The target is a RusA family crossover junction endodeoxyribonuclease from Corynebacterium.

Target sequence: MIQFEVNGIPARQGSKNLIRRGGKTWMVENDKNLPAWRDAIKRAAPALEAPLNIPLTVSAEIRLASPKKPQFEAPATRNAGDLDKYARAIGDALEQAGVIRDDSRICQWHLMKRFAKEGEQLGALITIEPH

Starting minibinder sequence: MSEMERAARELFLLIGQNPLEKEYEGYRKIYEFYKAIINGEDYSKVPYFESVEEMLKDLKELLEKVKERVKREKQ

Co-folded model of the target and the binder:
């Protein structure tokens, strides 16, 4: 397996807003931090000579910012975002970084999101292993 | 990092970048047994090998086989 730490503000992918300009409508990502998050993943990811091109399992432990008065002990509100949207951002970034050939190689996800502990950096611990 | 962990990581990266079509199932058995070891799990529930030593021997042999294949393909 390979494992690496990503520091940054985790972002969601696949949540779209409708934007209307000049009489045309577009779908754009609503998480403004997505470009910076993808960049953080790409910088932290290992450099490979060729992308991994076998069935893979990807695991991610996602560390999110806690509000001062959280409704739950876990990031389970609407604003915390959907876990599958975080997975999409990670999968695309791994593909863009040349770590995996295609995110379709991911046959299994092991995901969790939690609040970062006191003094802990936001980000994710990412593990990639054969499926 | 132990010798076993280094070998397992090297084999994963090498096979992942240079897929083995017909030998992949044998590789999966090595990895499942290895994963049980590193997780401190009861590897008797993953009965592909009789011992850690048997698995490690097969892991190293496959690693050398894949290294040789990749070297020949680059020539």
């Amino acid at each position: 397996m390979i494992q690496f730490e990503v520091n940054g503000i985790p972002a969601r992918q696949g949540s779209k807003n409708l934007i209307r300009r000049g009489g045309k409508t577009w779908m754009v990502e609503n998480d403004k931090n997505l470009p910076a998050w993808r960049d953080a993943i790409k910088r932290a990811a290992p450099a490979l000579e060729a992308p991994l091109n076998i069935p893979l399992t990807v695991s991610a432990e996602i560390r999110l910012a806690s509000p001062k008065k959280p409704q739950f002990e876990a990031p389970a509100t609407r604003n915390a975002g959907d876990l599958d949207k975080y997975a999409r951002a990670i999968g695309d970034a791994l593909e863009q970084a040349g770590v995996i050939r295609d995110d379709s190689r991911i046959c299994q996800w092991h995901l969790m999101k939690r609040f970062a502990k006191e003094g802990e950096q936001l980000g994710a611990l990412i593990t990639i292993e054969p499926h | 990092m132990s010798e076993m962990e280094r070998a397992a990581r090297e084999l994963f990266l090498l096979i992942g970048q240079n897929p083995l079509e017909k030998e992949y199932e044998g590789y999966r058995k090595i990895y499942e047994f290895y994963k049980a070891i590193i997780n401190g799990e009861d590897y008797s529930k993953v009965p592909y090998f009789e011992s850690v030593e048997e698995m490690l021997k097969d892991l190293k042999e496959l690693l050398e086989k894949v290294k040789e294949r990749v070297k020949r393909e680059k020539q």

All structures and binding effects here are computed predictions, so experiments could show something different.

The first trial makes the edit F49Y, adding a hydroxyl to a ring in one of the binder's loops. Phe49 has no consistent contact with the target. The edit is predicted to strengthen binding. Tyr49 makes no lasting contact either, and elsewhere the binder's Pro19 stops resting against target Ile54, so the contacts do not explain the gain. This design becomes the reference, the best so far, on which further edits are made and judged.

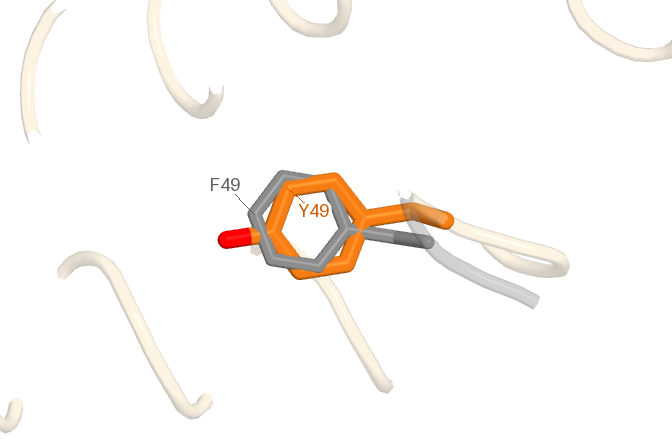
The F49Y site, with the old side chain in gray and the new one in orange; target residues, blue in close-ups, are too distant to appear here. Here and below, any dashes link polar atoms that lie close in one sampled model; the discussion ignores those that don't recur across predictions.

Y24F removes a hydroxyl in the binder's second helix. In the reference, Tyr24 lies against target Ile54 and Pro55 and hydrogen-bonds to the backbone of target His131. The result is a predicted loss, and tyrosine stays. Phe24 keeps no steady hold on the target, even though its ring is intact. The hydroxyl probably acts as a tether, both forming the hydrogen bond and holding the ring where it can pack.

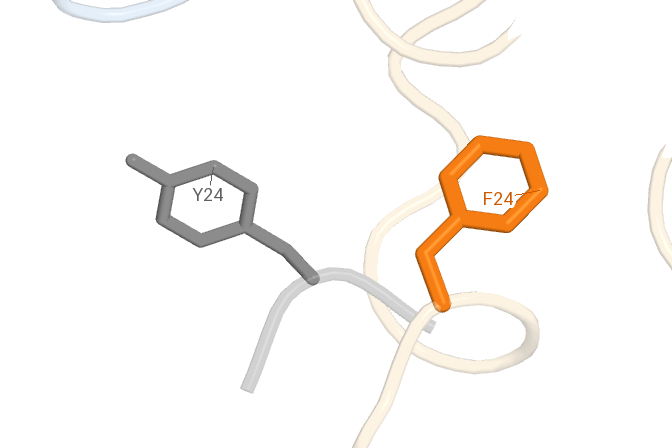
Y24F, with the old binder overlaid on the new pose and no target residue near enough to draw.

In the first helix, A8N replaces a small alanine that makes no regular contact with the target. This edit is predicted to stabilize the complex, and it joins F49Y in the reference. Asn8 only grazes target Met1, but other contacts appear: binder Ile15 meets target Ile54, and binder Tyr31 meets target Met1. The benefit may therefore be indirect, arising from a small adjustment in how the helices sit.

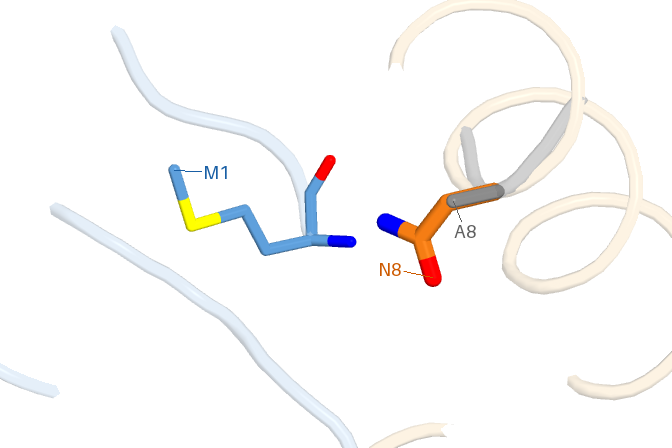
The A8N edit beside target Met1.

P19H alters the loop between the first two helices, where the binder's Pro19 rests against target Asn53. A large predicted loss follows, and the edit is dropped. His19 still touches Asn53 and adds hydrogen bonds to its backbone and side chain, so the contacts alone do not account for the result. Proline restricts its own backbone, and that stiffness may be worth more to this loop than extra hydrogen bonds.

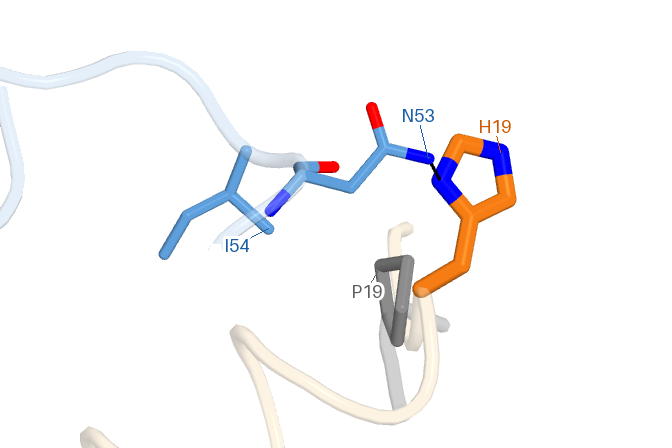
P19H, shown with target Asn53 and Ile54.

K74R exchanges one positive side chain for another in the third helix, where binder Lys74 forms a salt bridge with target Glu49. Predicted binding is about the same, and the reference keeps lysine. Arg74 makes the same bridge, while binder Ile15 loses contact with target Ile54. Either positive group seems able to serve this glutamate.

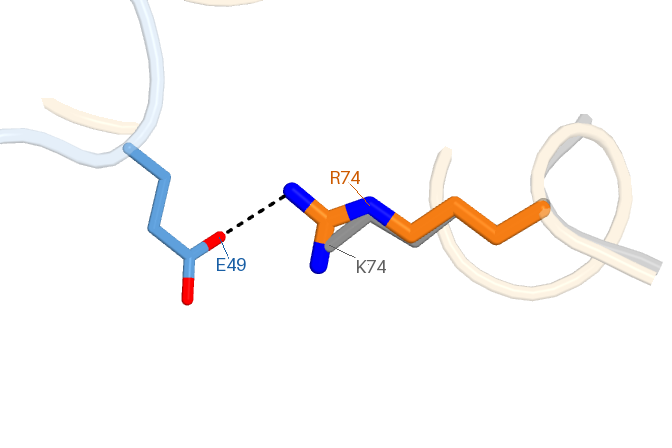
K74R next to target Glu49.

F12L puts a smaller, branched side chain in the first helix. Binder Phe12 nestles among target Met1, Ile2, Leu52, Ile54, Leu56, Ile128, Glu129 and Pro130, a largely hydrophobic patch. The edit is predicted to weaken binding and is not kept. Of these residues, Leu12 reaches only Met1, Ile2 and Pro130, and the contacts that binder Ile15 and Tyr31 gained with A8N disappear. Leucine is hydrophobic too, but apparently lacks the breadth to cover this patch.

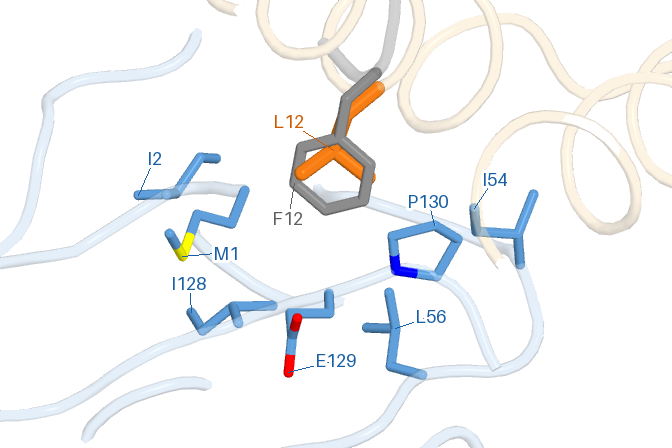
F12L among target Met1, Ile2, Ile54, Leu56, Ile128, Glu129 and Pro130.

Y24N returns to binder Tyr24, offering a short amide in place of the side chain that covers target Ile54 and Pro55 and bonds to the His131 backbone. It is predicted to destabilize the complex greatly, so the reference stands. Asn24 merely brushes target Ile54. Although asparagine can form hydrogen bonds, it is probably too short to reproduce this one, and it has no ring for packing.

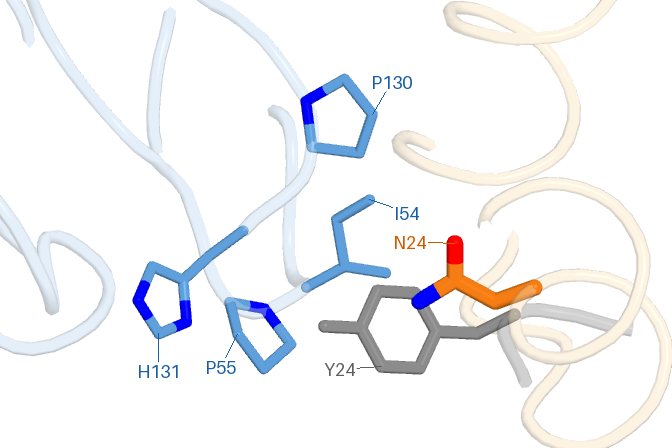
Y24N with target Ile54, Pro55, Pro130 and His131.

R28E reverses a charge in the second helix, where binder Arg28 lies along target His131 and hydrogen-bonds to its backbone. The predicted loss is large, and arginine is retained. Glu28 hardly reaches His131, and binder Ile15 parts from target Ile54. Glutamate cannot donate a hydrogen bond as arginine does. Because His131 ends the target chain shown, a terminal carboxylate there might also repel the new negative charge.

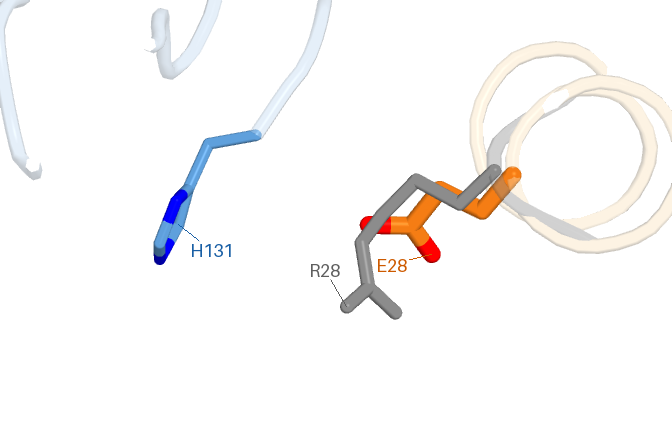
R28E alongside target His131.

Farther along that helix, K35R changes binder Lys35, the salt-bridge partner of target Glu129. The edit is predicted to leave binding essentially unchanged and is not carried forward. Arg35 makes only glancing contact with Glu129. Since the bridge goes without an evident cost, it probably contributes little, as is common for charge pairs that must compete with water.

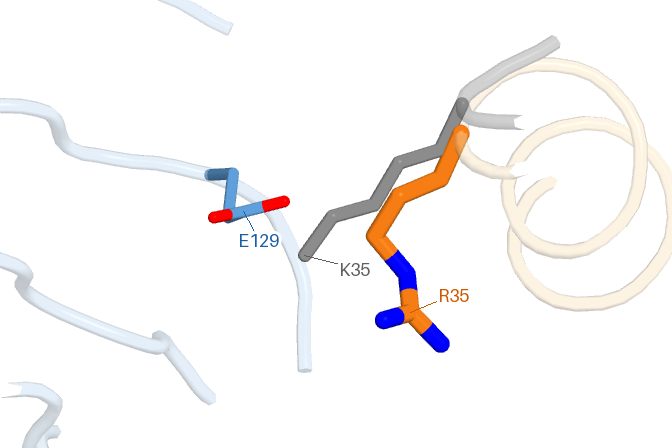
K35R near target Glu129.

Y24V tries a compact hydrophobic residue in place of binder Tyr24, with its contacts to target Ile54, Pro55 and His131. Binding is predicted to weaken sharply, and the edit is set aside. Val24 touches only Ile54. Binder Pro19 gains contact with that same target residue as binder Ile15 loses it, and binder Arg28 no longer packs against target His131. Hydrophobic character alone seems insufficient without tyrosine's reach.

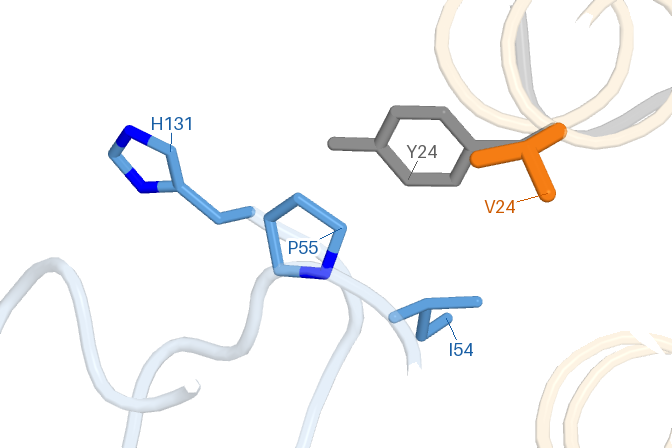
Y24V facing target Ile54, Pro55 and His131.

I15A trims binder Ile15, which leans on target Ile54 from the first helix, to a methyl group. This brings a large predicted loss, so isoleucine remains. Ala15 scarcely meets Ile54, binder Arg28 loses its hydrogen bond to target His131, and binder Tyr31 leaves target Met1. The Ile15 contact also vanishes with K74R at no apparent cost, which suggests that isoleucine's bulk does something more, perhaps bracing the second helix.

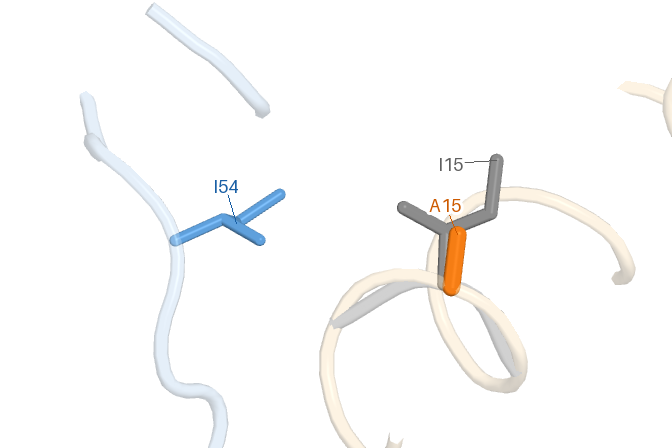
I15A beside target Ile54.

Q17H introduces an imidazole ring at the end of the first helix. Binder Gln17 hydrogen-bonds to the backbone of target Glu49 and Ala50 and also rests on Ala50. The edit is predicted to destabilize the complex severely and is discarded. The variant cannot be placed reliably on the target, leaving its contacts unknown. Plausibly, a flexible amide can meet this loop's backbone at distances and angles that the stiffer histidine cannot match.

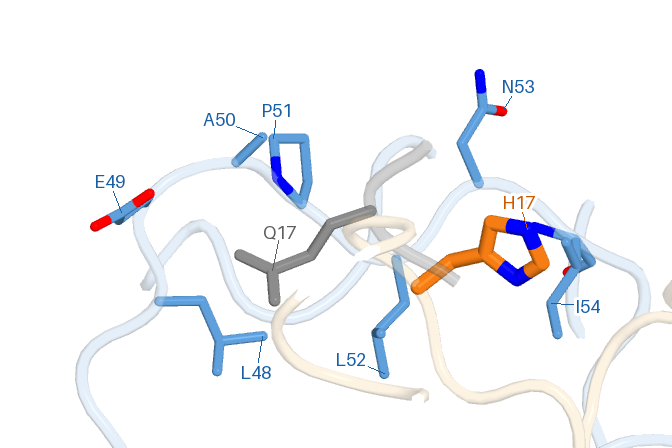
The Q17H variant overlaid on the reference pose, with target residues Leu48 through Ile54.

With Y24L, a medium-sized aliphatic side chain replaces the binder tyrosine that spans target Ile54, Pro55 and the His131 backbone. The outcome is a large predicted loss, and the reference is unchanged. No dependable binding arrangement emerges, so Leu24 has no contacts to interpret. Leucine, valine and asparagine all cost more than phenylalanine, consistent with the aromatic ring and its hydroxyl each contributing.

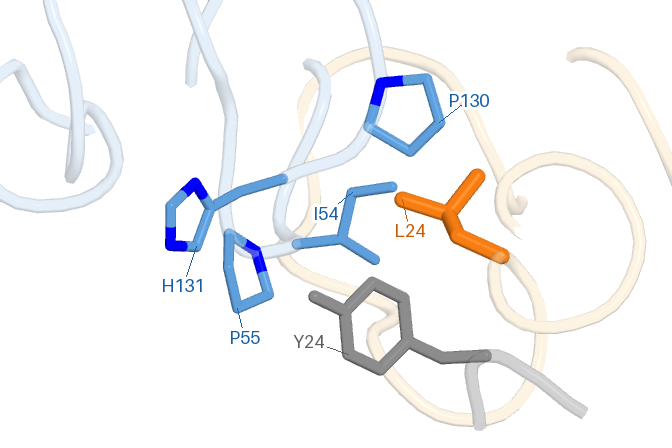
The Y24L variant placed on the reference pose, with target Ile54, Pro55, Pro130 and His131.

Y31F removes the hydroxyl from another second-helix tyrosine. Binder Tyr31 sits against target Met1, Glu129 and Pro130 and hydrogen-bonds to Glu129. There is no appreciable predicted gain or loss, and the reference keeps tyrosine. Phe31 preserves the ring's packing without the hydrogen bond, while binder Ile15 slips off target Ile54. Here the ring seems to do most of the work. The contrast with Y24F shows how the same substitution can have different effects on a single helix.

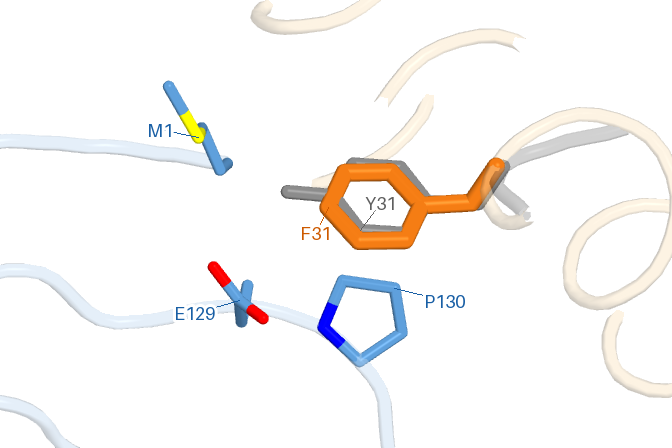
Y31F against target Met1, Glu129 and Pro130.

R28I substitutes an uncharged, branched residue for binder Arg28, which both packs against target His131 and bonds to its backbone. The change is predicted to weaken binding and is not adopted. Ile28 touches target Pro130 and His131 but lacks the hydrogen bond, and binder Ile15 again loses target Ile54. The penalty is smaller than with glutamate, perhaps because isoleucine retains packing and brings no negative charge.

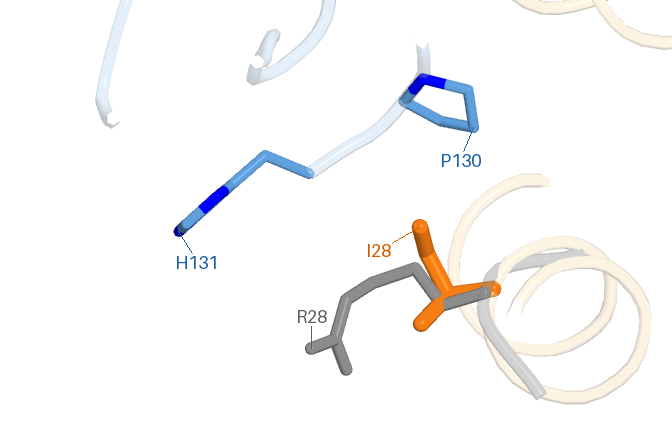
R28I with target Pro130 and His131.

Q17W places an indole ring where binder Gln17 bonds to the backbone of target Glu49 and Ala50. A steep predicted loss leaves glutamine in the reference. The variant's position on the target is uncertain, so no new contacts can be assigned. As with histidine, a rigid ring probably cannot reproduce the amide's hydrogen bonds, and tryptophan may also crowd the target loop.

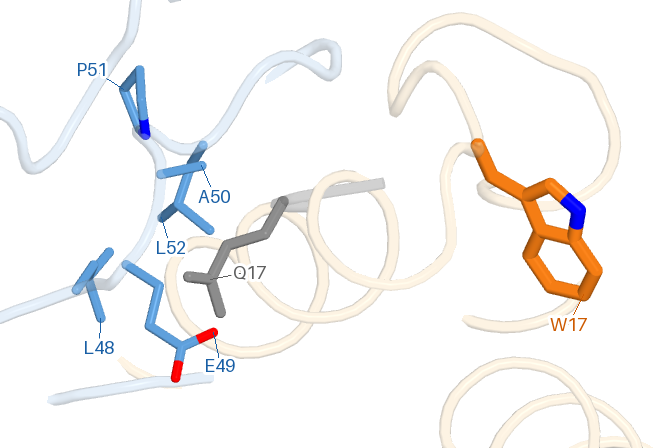
The Q17W variant superimposed on the reference pose, with target residues Leu48 through Leu52.

G16E adds a charged side chain at binder Gly16 in the first helix, whose backbone hydrogen-bonds to the backbone of target Asn53. It is predicted to destabilize the complex markedly, and glycine stays. The prediction offers no trustworthy placement for this variant. A bond between backbones requires the chains to approach closely, which likely leaves too little room for glutamate, though this trial cannot separate size from charge.

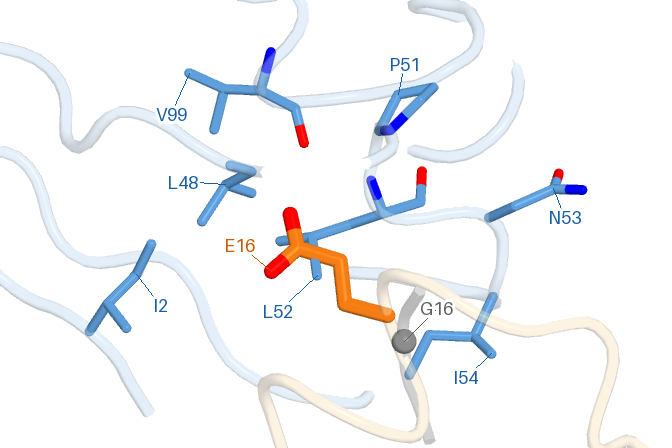
The G16E variant overlaid on the reference pose, with nearby target residues including Leu52, Asn53 and Ile54.

Y27L swaps an aromatic side chain for an aliphatic one in the second helix, where binder Tyr27 lies against target Pro130. Binding is predicted to weaken greatly, and the edit is rejected. With no reliable bound structure, the contacts of Leu27 are unknown. Aromatic faces often pair well with proline rings, and leucine may lose that fit or disturb the packing between the binder's helices.

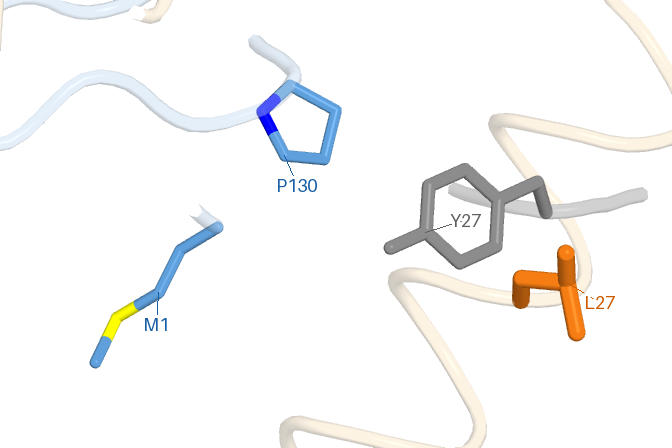
The Y27L variant placed on the reference pose, with target Met1 and Pro130.

The best design overall is A8N+F49Y. It shows a large predicted gain over the starting minibinder, and its interface is modelled with confidence.

Final sequence: MSEMERANRELFLLIGQNPLEKEYEGYRKIYEFYKAIINGEDYSKVPYYESVEEMLKDLKELLEKVKERVKREKQ

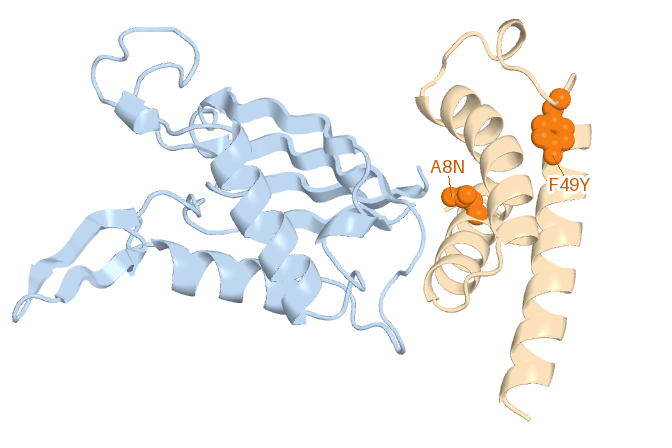
The final complex, with the target in pale blue, the binder in pale orange and the side chains from A8N+F49Y as orange spheres.

Against this target, the predictions favor a binder that covers the hydrophobic surface around target Ile2, Ile54 and Pro130 with large side chains. On the binder, that means phenylalanine at position 12, isoleucine at 15, tyrosine at 27 and an aromatic ring at 31, where the hydroxyl appears optional. Binder Arg9 and Leu13 also touch target Ile2, but their importance is untested.

The predictions also favor hydrogen bonds to the target's backbone: from binder Gly16 to target Asn53, from binder Gln17 to target Glu49 and Ala50, and from binder Tyr24 and Arg28 to target His131. Binder position 24 appears to need both ring and hydroxyl, whereas positions 35 and 74 accept lysine or arginine. Binder Asn8 and Tyr49 are preferred despite little or no direct contact, so positions outside the main interface deserve attention.

The binder changes predicted to be worth avoiding are smaller side chains at 12, 15, 24 and 27, glutamate at 16, rings at 17, histidine in place of Pro19, and replacement of Arg28, especially by a negative charge.